The target was adenine phosphoribosyltransferase from Actinomycetes.

Target sequence: MIREQASNHVHKLMDSYPGFPSPGILFRDLTPVFADPIAFRAVIDALMHDALTADGAADVVAIAGVEARGFLLAAAGAYSAGLGVVAVRKAGKLPGDVLAQSYDLEYGTAELELHEGRLPAGSRVLLVDDLLATGGTLAAAASLVERAGYVVAGIRIVLELDGLGGRDRLTGYDVQSIAHC

Starting binder sequence: MTEEEKRQAKYRKAANEFADLVKKELGIDIFKKDENGKVLFDEKGKAILDEEFESSDPQDEDYFAGAFKLLLNQ

A model of the two together, with the target as the first chain:
Amino acid sequence: MIREQASNHVHKLMDSYPGFPSPGILFRDLTPVFADPIAFRAVIDALMHDALTADGAADVVAIAGVEARGFLLAAAGAYSAGLGVVAVRKAGKLPGDVLAQSYDLEYGTAELELHEGRLPAGSRVLLVDDLLATGGTLAAAASLVERAGYVVAGIRIVLELDGLGGRDRLTGYDVQSIAHC
Amino acid sequence: MTEEEKRQAKYRKAANEFADLVKKELGIDIFKKDENGKVLFDEKGKAILDEEFESSDPQDEDYFAGAFKLLLNQ
């Protein structure tokens, strides 16, 4: 219900480009969803729902977000829930001692990083982002969180693109998405 | 032609077509191009990302990589 209501906001407000880049995959722009205060609150509440409910759920202590749009979601969610934030960003942007994780793309290699040592080992962290496409970005982010000594308590996504195999790449994680295309 | 040469030719064609499509529809330069407007490829035969695009949100890189893969496999 919370997720279904948030999904309706996403579908109503997102911009899409029919037929681009191909009939099976349409480009989506979520910025109209984030700009609407009612929709944005509904999305944040839906992303946080399981992390905020205590029955049998693990205690989540921080929200991890992937730059740049995932930072918006992680910050809003963590503030709303009284939790901390873990930033995952492109390599070379964080000073100091960092862990890095590379992953392959069809046209090269990408790399993400985070600072280790910000939380105790075993800390439970919820990973959030706006989009699940091929799953490469989120798999790399999840790997970084685990290599830092934390537990990925779940992965929460605003929009999942079903045709790109991203969910299959995240097998073994608790992946929940608000909306699907 | 060898099977590898056929695969690379298909990849190069798809890369140029995808770059043209993304530029036309979104105004984005996704790949570096030579002076003749053709996509540049690295030593491994992979299309080289435009520097401005490479600094974008990782999920945009992920999305367009997935879309390119679908175009390539048509």

Every structure and outcome here was computed, and none was confirmed by experiment.

The first variant gave the binder arginine in place of Glu54 and Glu61, and histidine in place of Gln59. Glu54's backbone had hydrogen-bonded to target Lys90, Glu61 had formed a salt bridge with that lysine, and Gln59 had hydrogen-bonded to target Asp129. Predicted affinity decreased. The model found no reliable placement, perhaps because positive charges had arrived near Lys90.

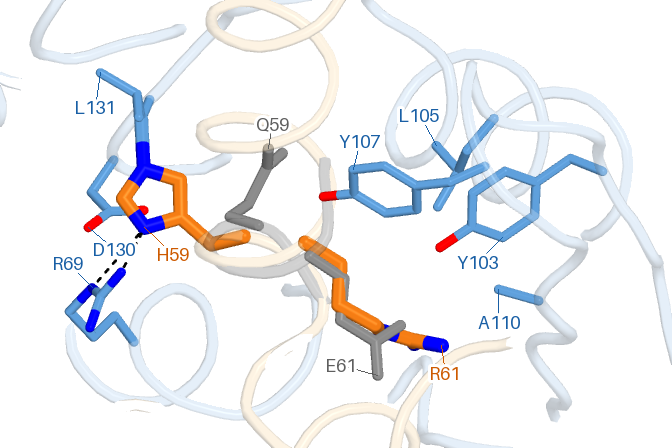
Histidine in place of Gln59 and arginine in place of Glu61 near target Arg69, Tyr107 and Leu131, with old side chains gray, new ones orange and target residues blue. The close-ups each come from a single predicted structure, whose polar contacts are dashed; the text counts only contacts that most of the models share.

Next came alanine in place of Val22, leucine in place of Phe31 and glutamine in place of Glu61. Val22 had rested on target Phe20 and Phe31 on target Tyr107, while Glu61 had paired with target Lys90. This variant was more likely to bind, by the model, and became the parent sequence. The smaller side chains kept their partners, and binder Phe18 gained contact with both rings. Gln61 kept a backbone hydrogen bond to Tyr107 but lost the salt bridge, which appeared dispensable.

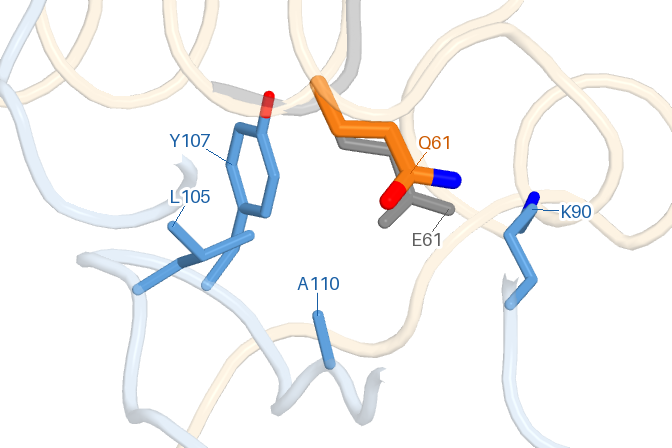
Glutamine in place of Glu61, with target Lys90, Leu105 and Tyr107.

Another variant carried tryptophan in place of Gln59 and Tyr63, and glutamine in place of Asp62. Gln59 had bonded to target Asp129, Asp62 to target Thr134, Gly136 and Thr137, and Tyr63 had lain against target Phe27. Predicted affinity fell sharply. Trp63 still touched Phe27, but Trp59 moved to target Arg69 and Gln62 to Asp129. Losing the aspartate's hydrogen bonds probably hurt, since a carboxylate suits a cluster of backbone amides and threonine hydroxyls.

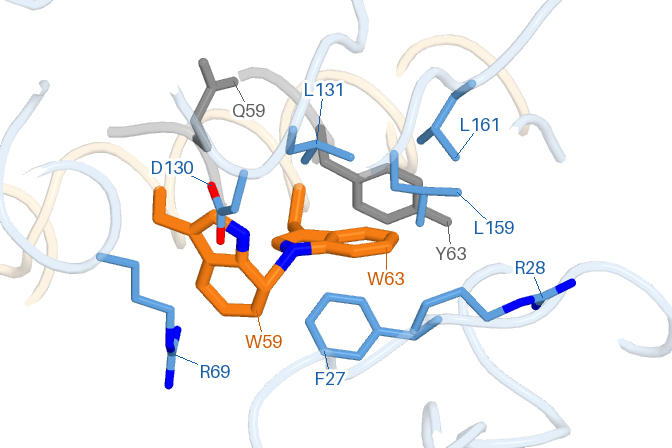
Tryptophan in place of Tyr63 and Gln59, with target Phe27, Arg69 and Leu131.

Tyrosine in place of Asp62 was paired with glutamine in place of Leu70. Asp62 had held the target's Thr134 to Thr137 stretch, and Leu70 had leaned on target Leu164. The pair was predicted to diminish binding greatly. No dependable pose emerged; a large ring may have been a poor substitute for the compact carboxylate.

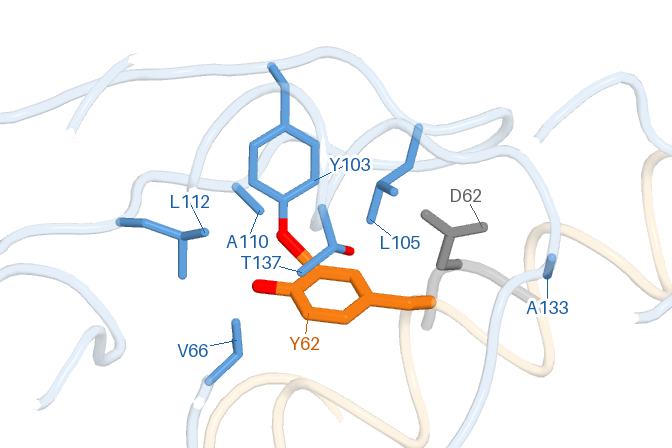
Tyrosine in place of Asp62, with target Leu105, Ala133 and Thr137.

Isoleucine in place of Phe53, which had grazed target Tyr107, came with tryptophan in place of Gln59, the partner of target Asp129. By the model, the binder became far less likely to bind. Its position was uncertain, but the loss of Gln59 seemed the likelier cause, given how little Phe53 had touched.

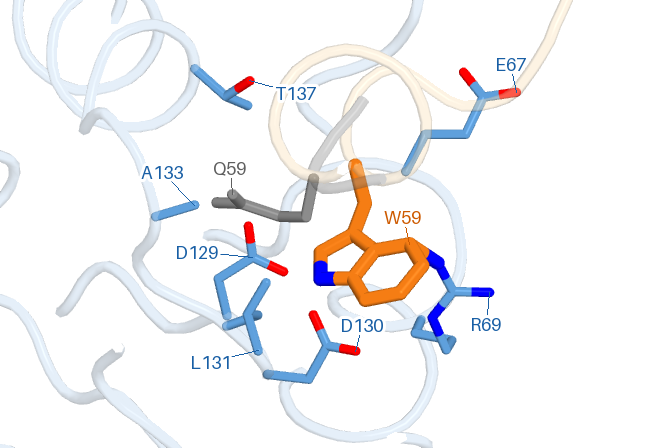
Tryptophan in place of Gln59, with target Arg69, Asp129 and Leu131.

The next edits were isoleucine in place of Phe18, asparagine in place of Leu21, glycine in place of Ala22 and glutamate in place of Gln59. The first three had covered target Phe20, and Gln59 had bonded to target Asp129. Predicted affinity dropped. Ile18 shifted to target Pro21, Asn21 bonded to that proline's backbone, and Gly22 only brushed Phe20. Glu59 set a negative charge beside Asp129, so repulsion and thinner packing were both plausible causes.

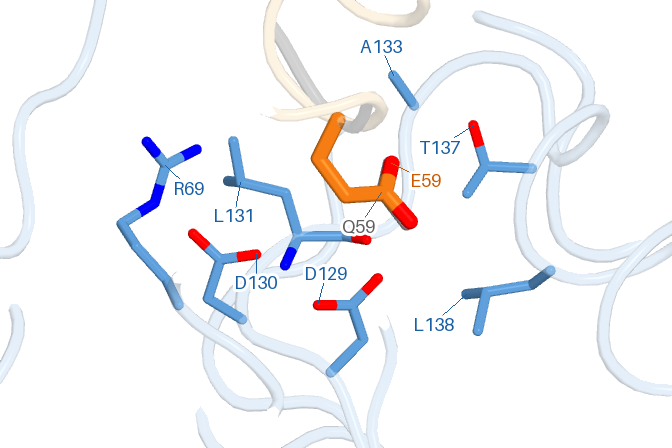
Glutamate in place of Gln59, with target Asp129, Asp130 and Leu131.

One variant had methionine in place of Glu25 and Leu72, and isoleucine in place of Phe68. Glu25 had touched target Phe20, Leu72 target Glu106, and Phe68 both Glu106 and target Tyr107. These edits were predicted to diminish binding. Met25 and Ile68 kept those partners, but Met72 made no lasting contact, and binder Phe18 and Ile30 left Tyr107. Poorer coverage of that ring may have mattered.

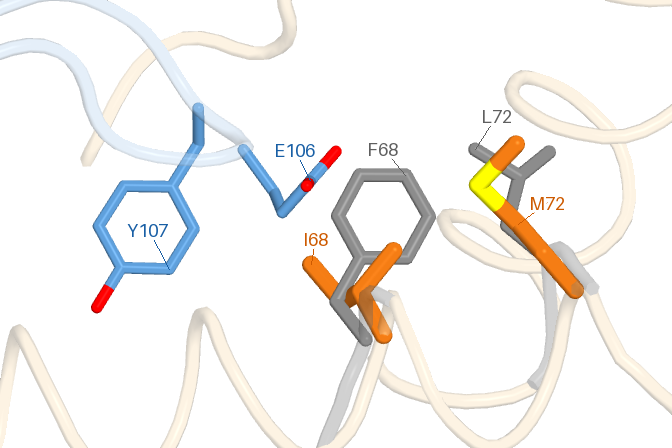
Isoleucine in place of Phe68 and methionine in place of Leu72, with target Glu106 and Tyr107.

Leucine in place of Lys46 and tyrosine in place of Leu49 joined asparagine in place of Asp57 and phenylalanine in place of Gln59. Lys46 had bonded to the backbone of target Leu105 and Gly108, Leu49 had touched target Tyr107, Asp57 had formed a salt bridge with target Arg69, and Gln59 had bonded to target Asp129. Predicted affinity decreased steeply. The model could not settle on a pose, possibly because several polar anchors went at once.

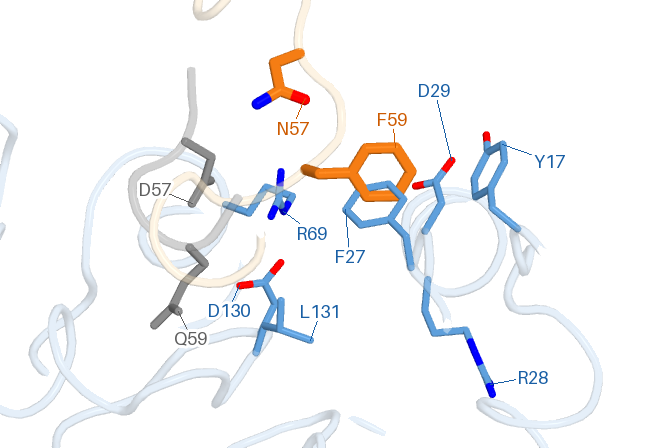
Phenylalanine in place of Gln59 and asparagine in place of Asp57, laid onto the parent sequence's pose near target Arg69, Asp130 and Leu131.

Then came glutamate in place of Lys46, valine in place of Ser56, isoleucine in place of Gln59 and tyrosine in place of Leu72. The old residues had contacted the target's Leu105 to Gly108 loop, Lys90, Asp129 and Glu106, respectively. The result was less likely to bind, by the model. Val56 preserved the backbone bond to Lys90, but Glu46 scarcely reached Gly108, Ile59 touched only target Leu131, and Tyr72 had no steady partner. Lost hydrogen bonds at positions 46 and 59 were a likely reason.

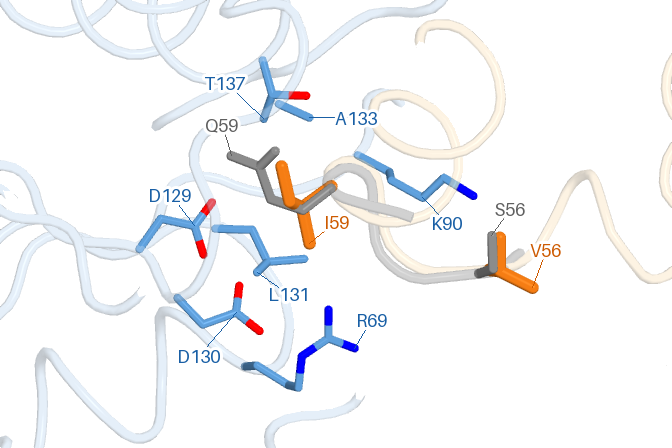
Isoleucine in place of Gln59 and valine in place of Ser56, with target Lys90, Asp129 and Leu131.

Lysine in place of Ser55 accompanied leucine in place of Ala67. Ser55's backbone had bonded to target Lys90, and Ala67 had touched target Pro21. Predicted affinity increased, and this became the parent sequence. Lys55 kept the backbone bond, while Leu67 reached target Phe20 and Phe27 as well as Pro21. The larger side chain probably filled that hydrophobic patch better, though it was not tested alone.

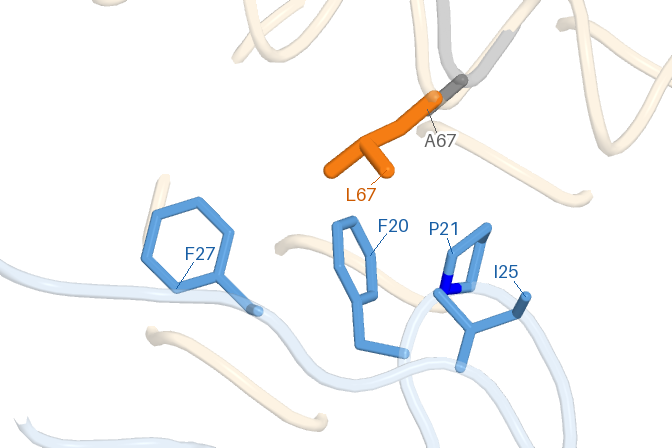
Leucine in place of Ala67, with target Phe20, Pro21 and Phe27.

Tyrosine in place of Phe64 was tried with valine in place of Phe68. Phe64 had sat against target Phe20 and Phe27, and Phe68 against target Glu106 and Tyr107. The model rated this variant much less likely to bind. Tyr64 traded Phe20 for target Pro21, Val68 lost steady contact, and binder Phe18 left both Phe20 and Pro21. The edits seemed to have disturbed packing around the target's aromatic rings.

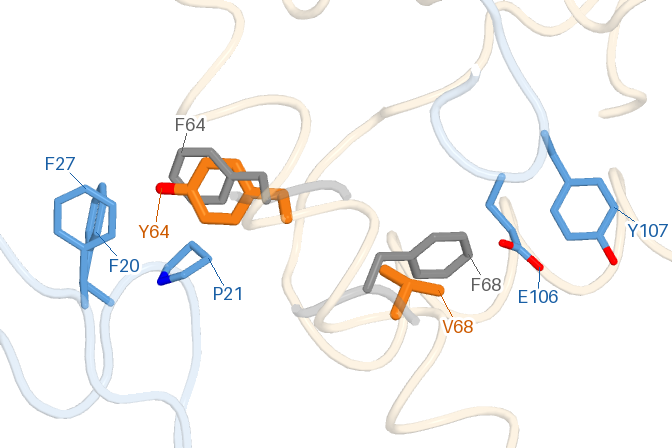
Tyrosine in place of Phe64 and valine in place of Phe68, with target Phe20, Phe27 and Tyr107.

Another variant put leucine in place of both Ala22, which had touched target Phe20, and Ala65, which had nestled against target Leu105 and Tyr107. A large loss of binding was predicted. No trustworthy pose remained, and crowding at either site was a possible explanation.

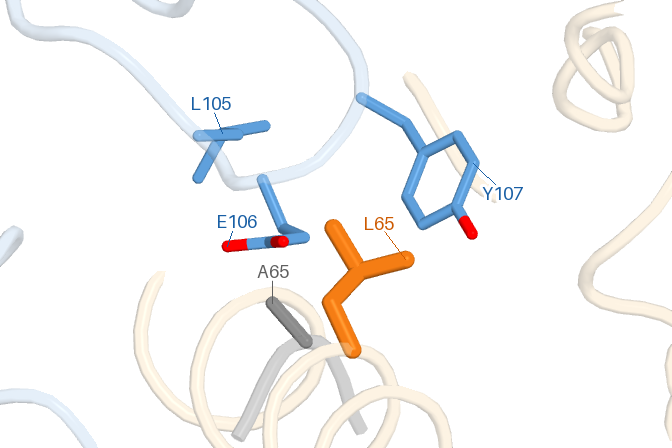
Leucine in place of Ala65, with target Leu105, Glu106 and Tyr107.

Lysine in place of Glu25 came with valine in place of Ile30. The old residues had rested on target Phe20 and Tyr107, respectively. The edits were predicted to boost binding and were carried into the parent sequence. Both new residues kept the same partners, so the contacts did not explain the gain.

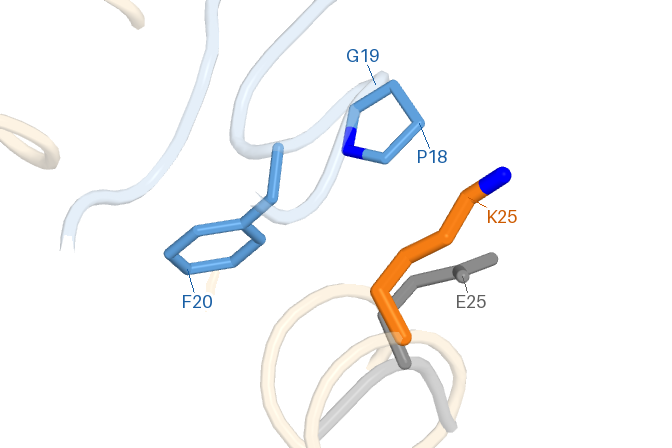
Lysine in place of Glu25, with target Pro18, Gly19 and Phe20.

The following variant had isoleucine in place of Leu21, tyrosine in place of Lys46, arginine in place of Gln59 and asparagine in place of Lys69. The old residues had met the target at Phe20, the Leu105 to Gly108 loop, Asp129 and, faintly, Glu106. Predicted affinity plunged. Ile21 and Asn69 held their contacts, and Arg59 formed salt bridges with target Asp129 and Asp130, but it also lay against the positively charged target Arg69. That repulsion, or the backbone bonds Tyr46 failed to make, may have outweighed the gains.

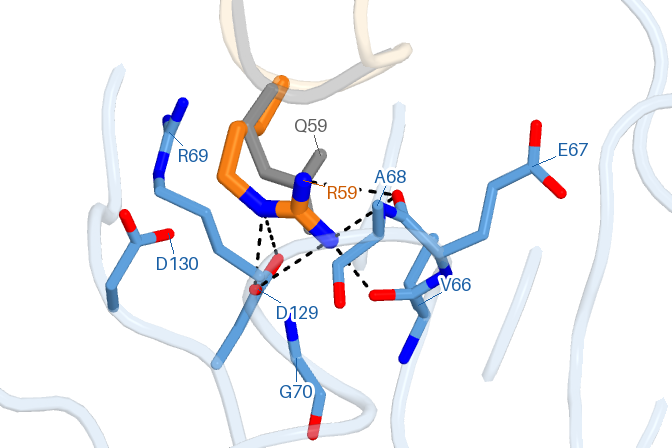
Arginine in place of Gln59, with target Arg69, Asp129 and Asp130.

Glutamate in place of Lys24 and lysine in place of Glu52 were combined with valine in place of Leu70 and glutamine in place of Leu72. The first two positions had no steady target contact, while Leu70 had touched target Leu164 and Leu72 target Glu106. The binder was more likely to bind, by the model, and all four edits were kept. Positions 24 and 52 still had no steady partner, and Val70 only skimmed the target. Gln72 added a hydrogen bond to Glu106, a plausible source of the gain.

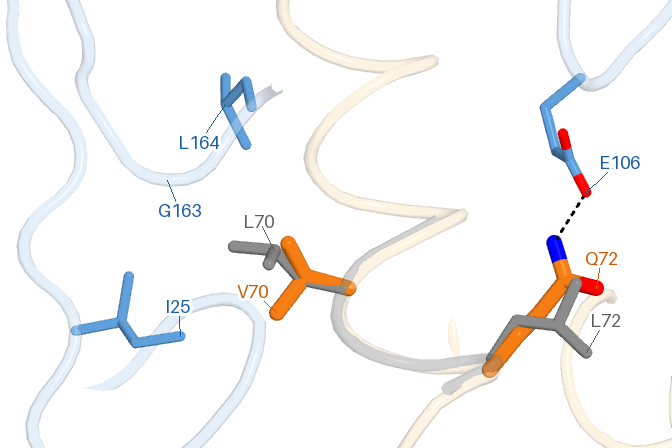
Valine in place of Leu70 and glutamine in place of Leu72, with target Ile25, Glu106 and Leu164.

That variant was the best overall, with a confidently modelled interface and much higher predicted affinity than the start.

Final binder sequence: MTEEEKRQAKYRKAANEFADLAKEKLGIDVLKKDENGKVLFDEKGKAILDEKFEKSDPQDQDYFAGLFKVLQNQ

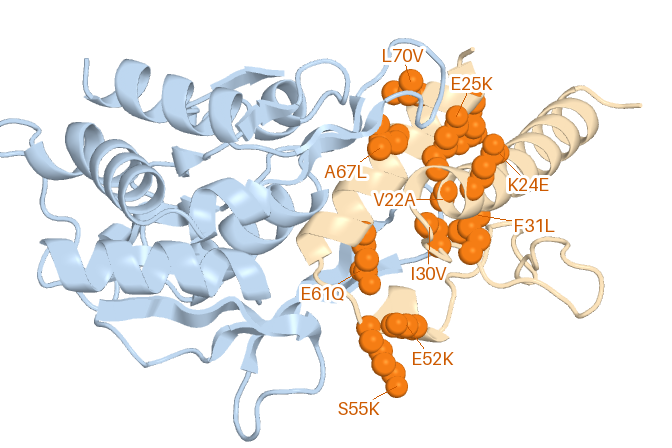
The final complex, with the target pale blue, the binder pale orange and side chains that differ from the start as orange spheres.

Against this target, the predictions favored a polar core flanked by hydrophobic packing. In the core, binder Asp57 and Asp60 paired with target Arg69, Gln59 donated a hydrogen bond to target Asp129, and Asp62 gripped the target's Thr134 to Thr137 stretch. Every variant replacing Gln59 or Asp62 fared worse, although each carried other edits too.

On one flank, target Phe20, Pro21 and Phe27 suited the binder's aromatic Phe18, Tyr63 and Phe64, leucine at 67 and a small alanine at 22. On the other, the target's Leu105 to Gly108 loop suited binder Ala65 and Phe68, with hydrogen bonds from Lys46 and Gln72. The predictions argued against charged or hydrophobic replacements at binder position 59, larger residues at 62 and 65, and giving up the lysine at 46 or the ring at 68.